# Mutating a nanobody against a PadR family regulator

The nanobody covers a surface of a Paenibacillus PadR family transcriptional regulator that is built mostly from helices and loops. Aromatic and methionine side chains lie there among glutamates and aspartates. The structures and binding effects described here are all computed predictions, not measurements.

Target sequence: MLWIDGKARVEIKILGYQYEVIEEWYDDWLTVQIIAQDQNGFQWKAISPSMMTSELKSLRDWLISVRDNQMTWKFAAFMDPEIEVSYIEEGQIELSLSHAFYPHKLIKLDQGEYEKKFIISSTKEVLQEKIEEIDEMLKKFPERCSRYNN

Starting nanobody (VHH, 125 residues): QVQLQESGGGLVQAGGSLRLSCAASGRTFSTYIMGWFRQAPGKEREFVAAISNFGDKTKYVDSVKGRFTISRDNSKNTVYLEMNSLKPEDTAVYYCGAVNRGDHKPDRPEDIEYWGQGTQVTVSS

Here is the predicted structure of the unmutated complex.
């Protein structure tokens, strides 16, 4: 899934499940890879179990709410902070990479707000493309329901 | 950091109902998996229910299934425990707890990162 901000870009890939077998929904993690480039052409790559399958589905539902102008939240929040997606204004959303997805060569150790931010066009066409890509990811890596899914 | 405050406890007769609330303040509530726990006098704190960060997944201890319902309203930074068909053995201090780390399990008291101060529920026969 490719996110574009002028010369900057972030490619997000689902490499697979973190665990082959799970007992509970809160163990259903995905191994996520990012390949990113900033506006200056600096590139970096990272891999982290940064997202549950249920959170990938929640991102899809949030993007639908933005597309349809029925958003109740100004952000799609994940349990792990590595990826954040937020609404800025009509036609613009922000992607933020931090922690394991921040390029460690650029870390200043003072106050711990190390984020790379990308301003993404949120036209209906761009949002629809992202929604469809997430649907394909969820077909390949579906939510694994536990026996306790009430 | 998040601060948690329970409310809605009280005295109720067996077969009665209560609704507990847990209000969160501080960081973004929707990044937390939330749970309810309880502690009877002289016993260890035990798991009651958990709810995923967006509210689409839940887990209950077997003894409360069908009687208790966990829910959340992320726009109000609040998690709820609707308790029906209450029994004297449900008497305890009820705590809400929060986790936001993938290696922490929401049904294990030792993995809970933030606790509320508790609310007393007393069920009389």
């Amino acid at each position: 899934m490719l996110w574009i901000d002028g010369k900057a870009r972030v490619e997000i890939k689902i490499l697979g499940y973190q665990y082959e077998v799970i007992e509970e929904w809160y163990d259903d993690w995905l191994t996520v890879q990012i390949i990113a480039q900033d506006q200056n052409g600096f590139q970096w790559k990272a891999i982290s179990p940064s997202m549950m399958t249920s959170e990938l589905k929640s991102l899809r539902d949030w993007l639908i709410s933005v597309r349809d102008n029925q958003m109740t939240w100004k952000f799609a929040a994940f349990m792990d902070p590595e990826i954040e997606v937020s609404y800025i204004e009509e036609g613009q959303i922000e992607l933020s990479l931090s922690h394991a997805f921040y390029p460690h060569k650029l870390i200043k150790l003072d106050q711990g707000e190390y984020e790379k931010k990308f301003i993404i066009s949120s036209t209906k066409e761009v949002l629809q493309e992202k929604i469809e890509e997430i649907d394909e990811m969820l077909k390949k890596f579906p939510e694994r329901c536990s026996r306790y899914n009430n | 950091q998040v601060q948690l405050q329970e409310s809605g406890g009280g005295l109720v007769q067996a077969g009665g109902s209560l609704r507990l609330s847990c209000a969160a303040s501080g960081r973004t509530f929707s990044t937390y998996i939330m749970g309810w726990f309880r502690q009877a006098p002289g016993k260890e704190r035990e798991f009651v229910a958990a709810i995923s960060n967006f509210g689409d997944k839940t887990k209950y201890v077997d003894s409360v299934k069908g009687r208790f319902t966990i829910s959340r309203d992320n726009s109000k930074n609040t998690v709820y425990l609707e308790m029906n068909s209450l029994k004297p053995e449900d008497t305890a201090v009820y705590y809400c707890g929060a986790v936001n780390r993938g290696d922490h399990k929401p049904d294990r008291p030792e993995d809970i990162e933030y606790w509320g101060q508790g609310t007393q529920v007393t069920v009389s026969s």

Residues are numbered sequentially along each chain, not by an antibody scheme. Initially, the nanobody's first binding loop, CDR1, lies against target Trp25, Phe75 and Met79. CDR2 also meets Trp25, along with target Glu24, Glu55 and Glu143, while CDR3 covers target Tyr26 and Asp27. Each design is made from and compared with the template, meaning the best design so far.

## 1. I51M/P106V

Think of I51M/P106V as a predicted downgrade to binding. In the template, CDR2 Ile51 only grazes target Trp25, while CDR3 Pro106 rests against target Tyr26. The variant cannot be placed reliably on the target, so its contacts are unknown. Losing the rigid proline ring may loosen CDR3, but either mutation could be responsible.

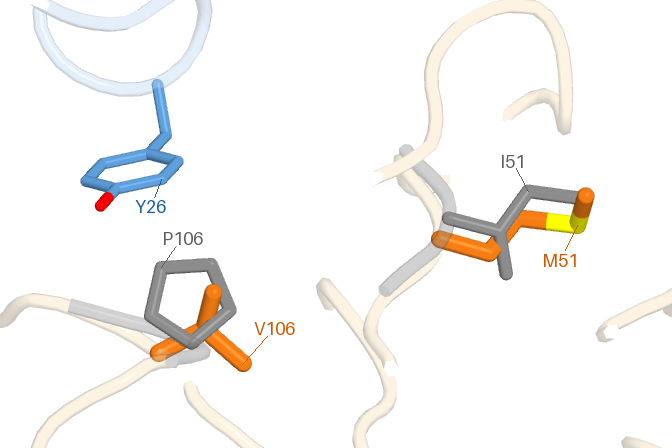
P106V and I51M are shown with target Tyr26, with old side chains in gray, new ones in orange and the target residue in blue. Dashes in these pictures mark polar contacts in a single prediction; the description keeps to bonds found in a majority of the models.

## 2. A50I/S52T

The predicted effect of A50I/S52T on binding is strongly negative. Both CDR2 positions face target Trp25, which Ala50 brushes and Ser52 packs against. No dependable binding geometry emerges for the variant. Two larger, branched side chains may leave too little room for the indole ring.

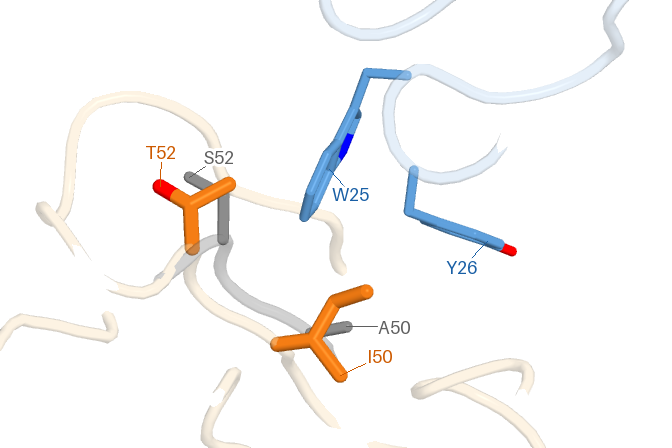
A50I and S52T are shown with target Trp25 and Tyr26.

## 3. K59L/D107F

Relative to the template, K59L/D107F makes the modelled interaction weaker. CDR2 Lys59 forms a salt bridge with target Glu24, and CDR3 Asp107 hydrogen-bonds to target Tyr26. The variant's placement is uncertain, but neither nonpolar replacement could make those bonds, which plausibly explains the loss.

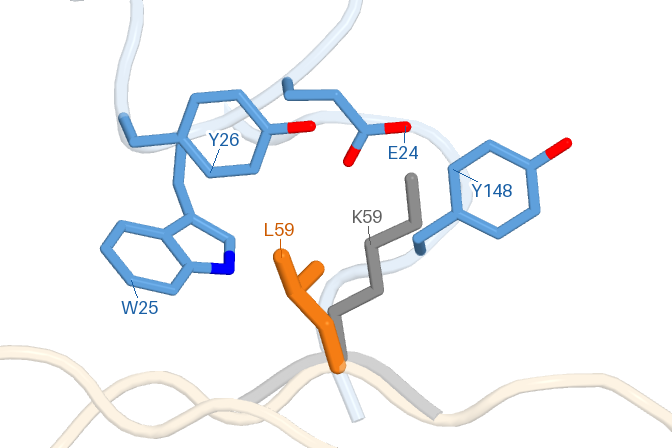
K59L is overlaid on the template's pose, with target Glu24, Trp25, Tyr26 and Tyr148.

## 4. K105F

The K105F variant is expected to bind much less tightly than the template. CDR3 Lys105 lies along target Tyr26 and pairs its charge with target Asp27. With phenylalanine, no convincing complex is found. This single mutation suggests that an aromatic ring cannot stand in for a flexible chain with a positive tip.

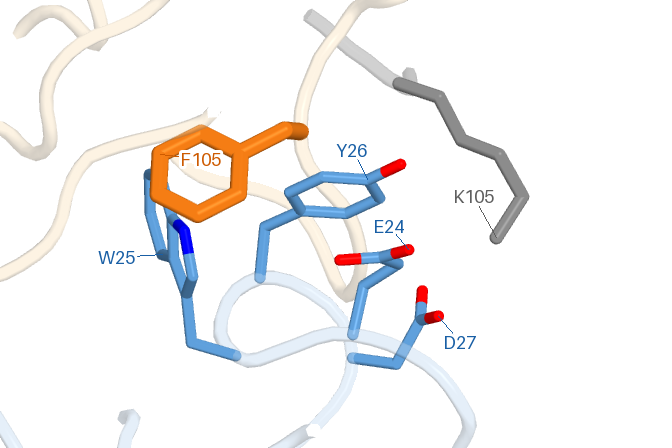
K105F is overlaid on the template's pose, with target Glu24 through Asp27.

## 5. N100M/K105I

Swapping in N100M/K105I is predicted to leave the nanobody a much weaker binder. CDR3 Asn100 has only marginal contact with target Met79 and Asp80, while isoleucine at binder position 105 again removes the charge facing target Asp27. The new contacts are unresolved. The result agrees with design 4, although N100M may contribute.

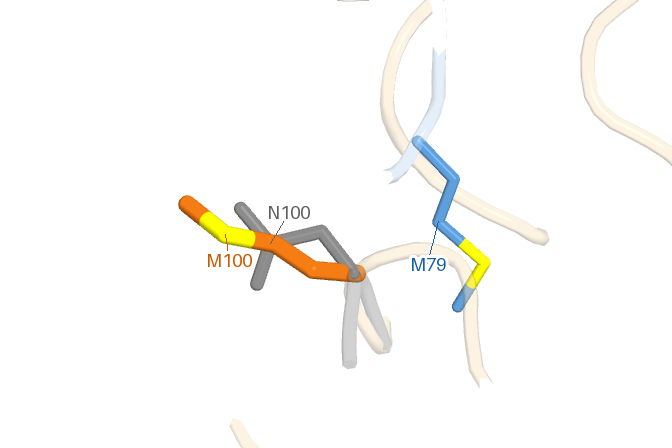
N100M is overlaid on the template's pose, with target Met79.

## 6. T31R

In this binder, T31R boosts predicted binding. CDR1 Thr31 only skims target Ala77, Phe78 and Met79. The longer arginine packs against target Ala77, Phe78 and Pro81 and forms a salt bridge with Glu84 on a target strand. Binder Phe54 also gains contact with target Phe78. Reach and complementary charge probably account for the gain, and this design becomes the template.

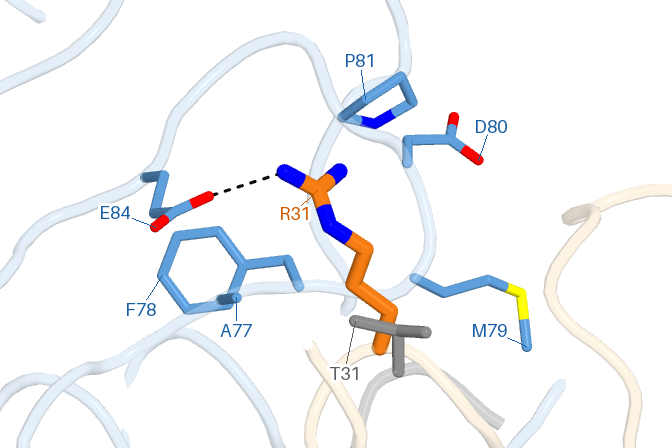
T31R is shown with target Ala77 through Pro81 and Glu84.

## 7. T28R/F29W/S30A/T58S

Think of T28R/F29W/S30A/T58S as roughly neutral for predicted binding. In CDR1, Arg28 trades threonine's contact with target Phe75 for a salt bridge to target Glu84, and position 29 still has no consistent partner. Binder Ala30 meets target Phe75 but loses serine's hydrogen bond to the target Ala77 backbone, to which binder Asn53 now bonds.

Binder Ser58 retains the backbone hydrogen bond to target Trp25. The exchanges appear to cancel, and none is kept.

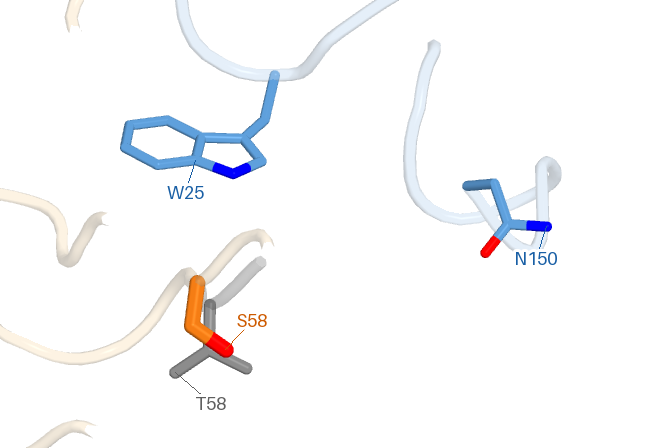
T58S is shown with target Trp25 and Asn150.

## 8. R27T/I33G/S52P/N53Y

The computed effect of R27T/I33G/S52P/N53Y on binding is sharply negative. Binder Arg27 has no stable contact, but binder Ile33 and Ser52 both lie against target Trp25, and binder Asn53 hydrogen-bonds to target Glu55. The variant has no well-defined position on the target. Glycine removes packing surface, proline may distort CDR2 and tyrosine may crowd the site, but these effects cannot be separated.

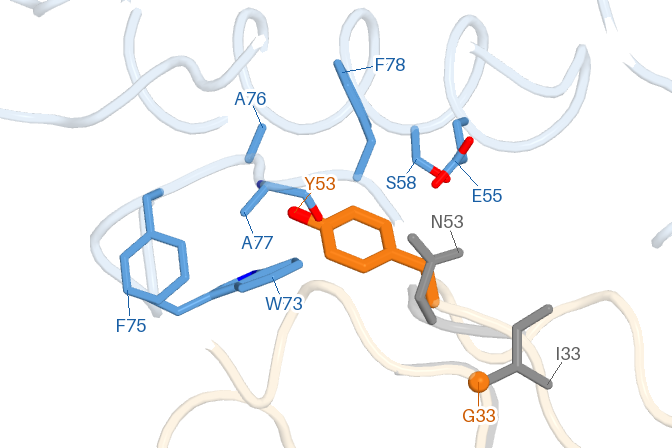
N53Y and I33G are overlaid on the template's pose, with target residues including Glu55, Ser58, Trp73 and Phe78.

## 9. R31N/S52A/R101Q/D107N

Relative to the template, R31N/S52A/R101Q/D107N makes the predicted interaction far weaker. Binder Asn31 lacks the charge that pairs with target Glu84. The other mutations alter binder Ser52 beside target Trp25, Arg101 at the fringe of target Met79, and Asp107, which bonds to target Tyr26. With no reliable model of the complex, the lost salt bridge is only one candidate cause.

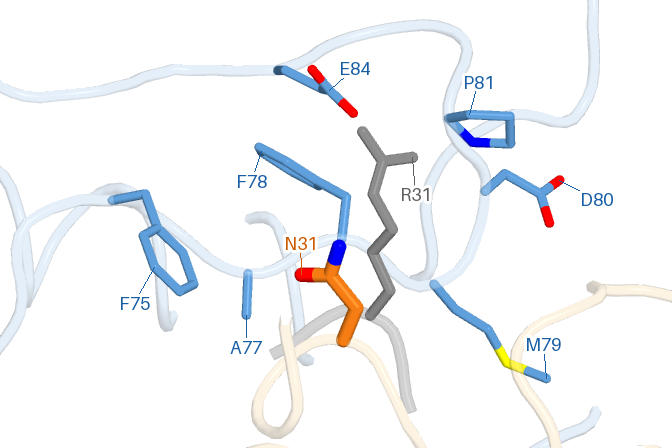
R31N is shown with target Phe75, Ala77 through Pro81, and Glu84.

## 10. S30R/N53R/R101K/K105R

The S30R/N53R/R101K/K105R variant is expected to bind far less tightly than the template. Binder Arg30 exchanges a hydrogen bond to the target Ala77 backbone for a salt bridge with target Glu84. Binder Arg53 forms salt bridges with target Glu55 and Asp80 in place of asparagine's hydrogen bond to Glu55. In CDR3, Lys101 brushes target Trp29 instead of Met79, and Arg105 still engages target Tyr26 and Asp27.

The nanobody shifts, however, and its Ile33 loses target Met79 while its Lys59 loses a hydrogen bond to target Tyr26. The added charge pairs may come at the expense of overall fit.

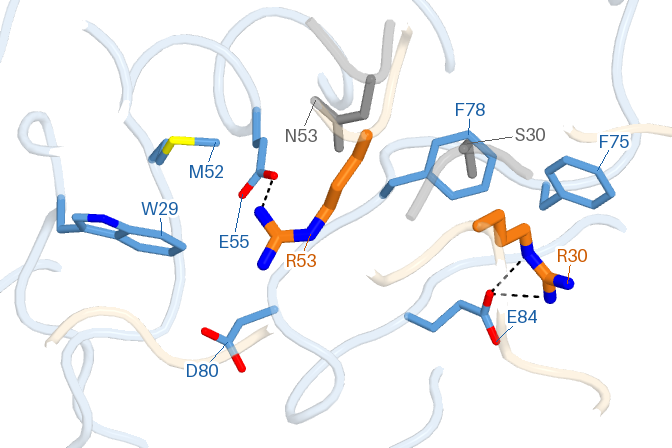
N53R and S30R are shown with target residues including Glu55, Phe78, Asp80 and Glu84.

## 11. S30F/I33F

Swapping in S30F/I33F is predicted to leave the nanobody about as good a binder. In CDR1, Phe30 gives up the hydrogen bond to the target backbone and lies against target Phe75 and Ala77. Binder Phe33 keeps isoleucine's contacts with target Trp25 and Met79 and adds Tyr26 and Met52.

Elsewhere, binder Arg31 and Phe54 lose target Phe78, and binder Lys59 loses its bond to target Tyr26. These losses may offset the broader packing, and the template is unchanged.

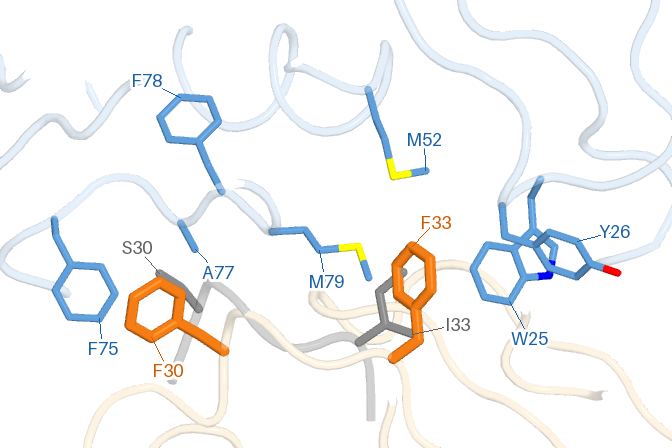
I33F and S30F are shown with target residues including Trp25, Tyr26, Met52, Phe75 and Met79.

## 12. F54L

In this binder, F54L does not appreciably alter predicted binding. CDR2 Phe54 spans target Glu55, Ser58, Trp73, Ala76 and Phe78, whereas leucine settles on the target's helical Ser54, Glu55 and Ser58. Binder Ser30 picks up target Phe75, and framework Ser75 meets target Trp73. The aromatic ring seems dispensable, but the mutation is not adopted here.

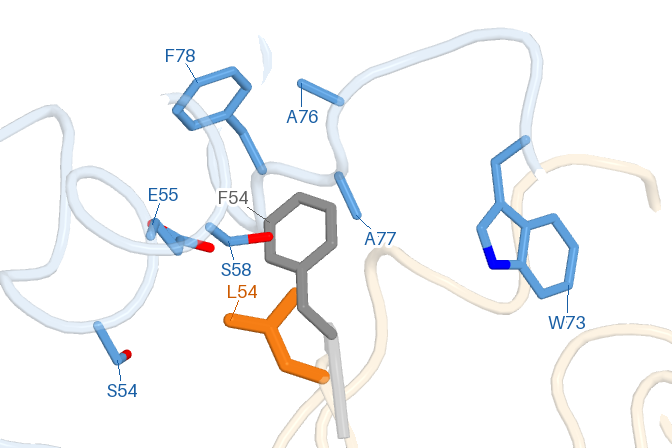
F54L is shown with target residues including Ser54, Glu55, Ser58, Trp73 and Phe78.

## 13. K57T

Think of K57T as a large predicted downgrade to binding. CDR2 Lys57 runs along target Trp25 and Ser54 and forms a salt bridge with target Glu143. Threonine keeps only the Trp25 contact, and a new contact between framework Tyr60 and target Asn150 does not compensate. Because binder Asp56 also sits near that glutamate, the lysine may both attract the target and ease a local repulsion.

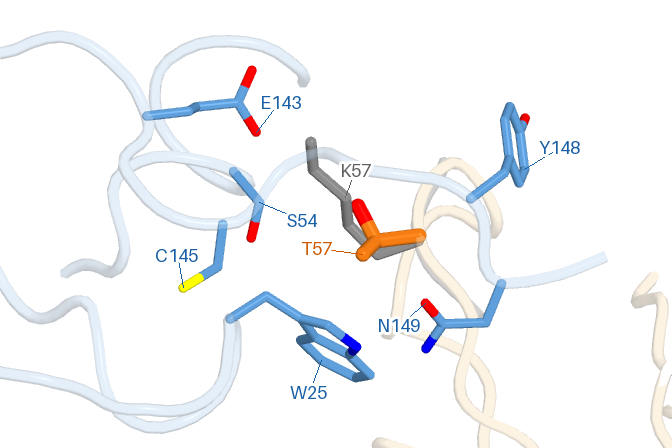
K57T is shown with target residues including Trp25, Ser54, Glu143 and Cys145.

## 14. R27K/S30I/S52H/P106L

The predicted effect of R27K/S30I/S52H/P106L on binding is strongly negative. Binder Arg27 has no regular partner, but Ser30 bonds to target Ala77, Ser52 adjoins target Trp25 and Pro106 rests on target Tyr26. The variant cannot be positioned with confidence. Crowding at binder position 52 or a looser CDR3 would fit earlier results, though neither is isolated.

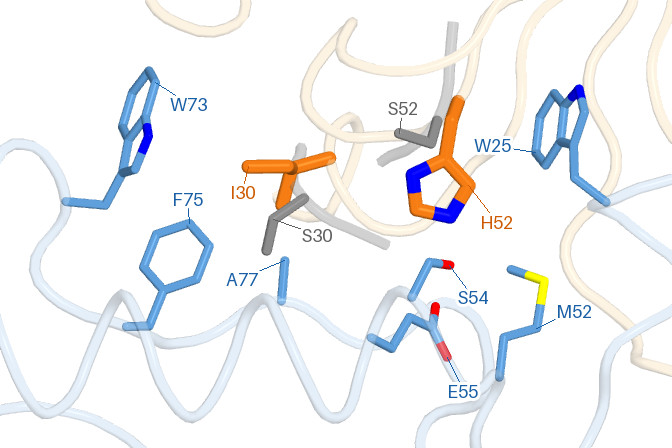
S30I and S52H are shown with target residues including Trp25, Met52, Glu55, Phe75 and Ala77.

## 15. R31V/N53H/F54I/T58N

Relative to the template, R31V/N53H/F54I/T58N makes the modelled interaction neither clearly stronger nor weaker. Binder Val31 loses the salt bridge to target Glu84 and only grazes target Phe78 and Met79. Binder His53 preserves the hydrogen bond to target Glu55 and adds packing against Glu55, Ala77 and Met79.

Binder Ile54 meets the target helix as leucine does, and binder Asn58 keeps the backbone bond to target Trp25. The histidine's packing may make up for the lost arginine, but the template stands.

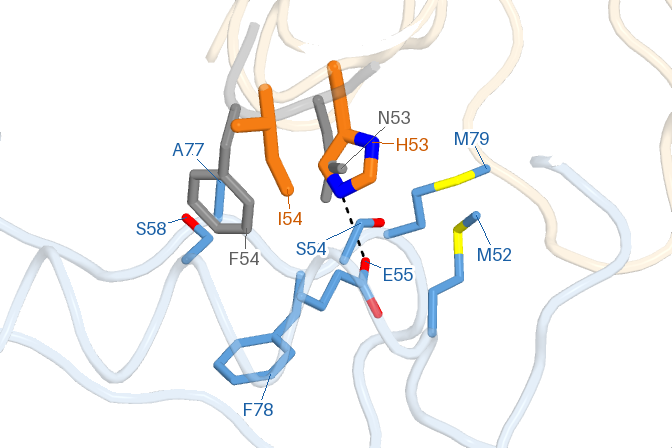
F54I and N53H are shown with target residues including Ser54, Glu55, Ser58, Ala77 and Met79.

## 16. S30F/I33F/F54L/T58F

The S30F/I33F/F54L/T58F variant is expected to bind much more tightly than the template. As in design 11, binder Phe30 replaces a hydrogen bond with packing against target Phe75 and Ala77, and Phe33 adds target Tyr26 and Met52 to Trp25 and Met79. Binder Leu54 sits on the target helix as in design 12. Binder Phe58 keeps threonine's backbone bond to target Trp25.

Since S30F/I33F and F54L are each about neutral, the gain may come from T58F or from the combination. The contacts do not explain its size. All four mutations enter the template.

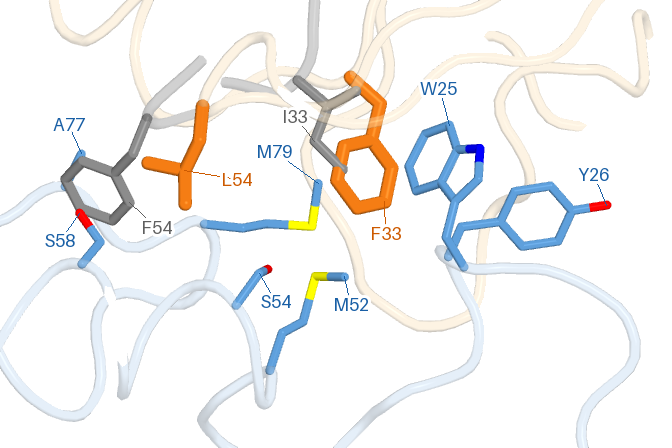
F54L and I33F are shown with target residues including Trp25, Tyr26, Met52, Ser54, Ser58 and Met79.

## 17. V99I/G102R

Swapping in V99I/G102R is predicted to leave the nanobody a stronger binder. In CDR3, position 99 only brushes target Met79 with either side chain. Binder Gly102 scarcely reaches target Trp29, Met79 and Asp80, whereas arginine packs against target Trp29 and Pro49, hydrogen-bonds to the Pro49 backbone and forms a salt bridge with Asp80. These contacts offer a plausible explanation, although neither mutation is tested alone. Both are kept.

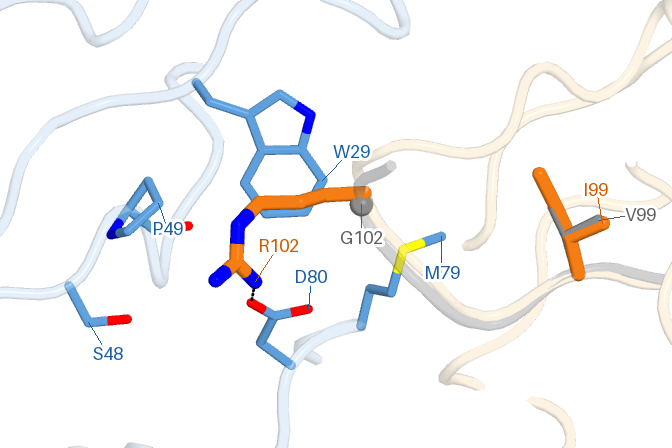
G102R and V99I are shown with target Trp29, Ser48, Pro49, Met79 and Asp80.

## What the target favors

Design 17 is the best overall. It carries S30F/T31R/I33F/F54L/T58F/V99I/G102R and is predicted to bind far better than the starting nanobody, with a confidently modelled interface.

Final sequence: QVQLQESGGGLVQAGGSLRLSCAASGRTFFRYFMGWFRQAPGKEREFVAAISNLGDKFKYVDSVKGRFTISRDNSKNTVYLEMNSLKPEDTAVYYCGAINRRDHKPDRPEDIEYWGQGTQVTVSS

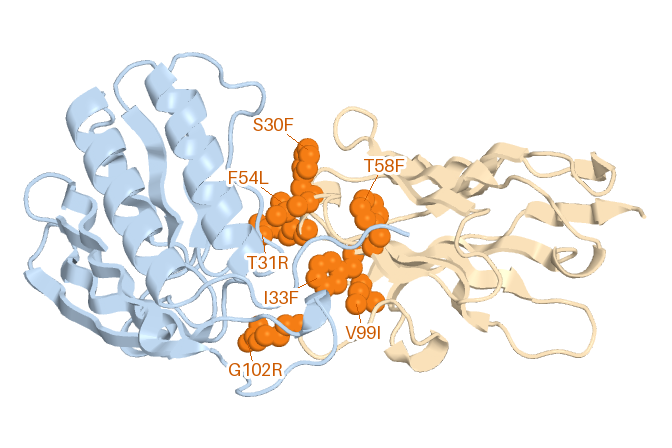
The final complex shows the target in pale blue, the binder in pale orange and the side chains that differ from the start as orange spheres.

The predictions favor long, positive side chains that pack along the surface and end at a carboxylate. Single mutations support binder Arg31 at target Glu84, Lys57 at target Glu143 and Lys105 at target Asp27, although one combination tolerates losing Arg31. Binder Lys59 at target Glu24 and Arg102 at target Asp80 fit the pattern on less direct evidence.

Around these anchors, the predictions favor binder Phe30, Phe33, Leu54 and Phe58 as a hydrophobic set, with Phe33 against the target's aromatic and methionine cluster. The best design also retains a small Ser52 beside target Trp25, a hydrogen-bonding residue at position 53 for target Glu55, and Pro106 and Asp107 at target Tyr26.

The predictions argue against removing the charge at binder position 57 or 105. Every design that replaces binder Ser52 or Pro106 also fares worse, though always alongside other mutations. Positive charge appears useful only where it fits, since the design with arginines at binder positions 30 and 53 gains salt bridges but shifts on the target and loses predicted affinity.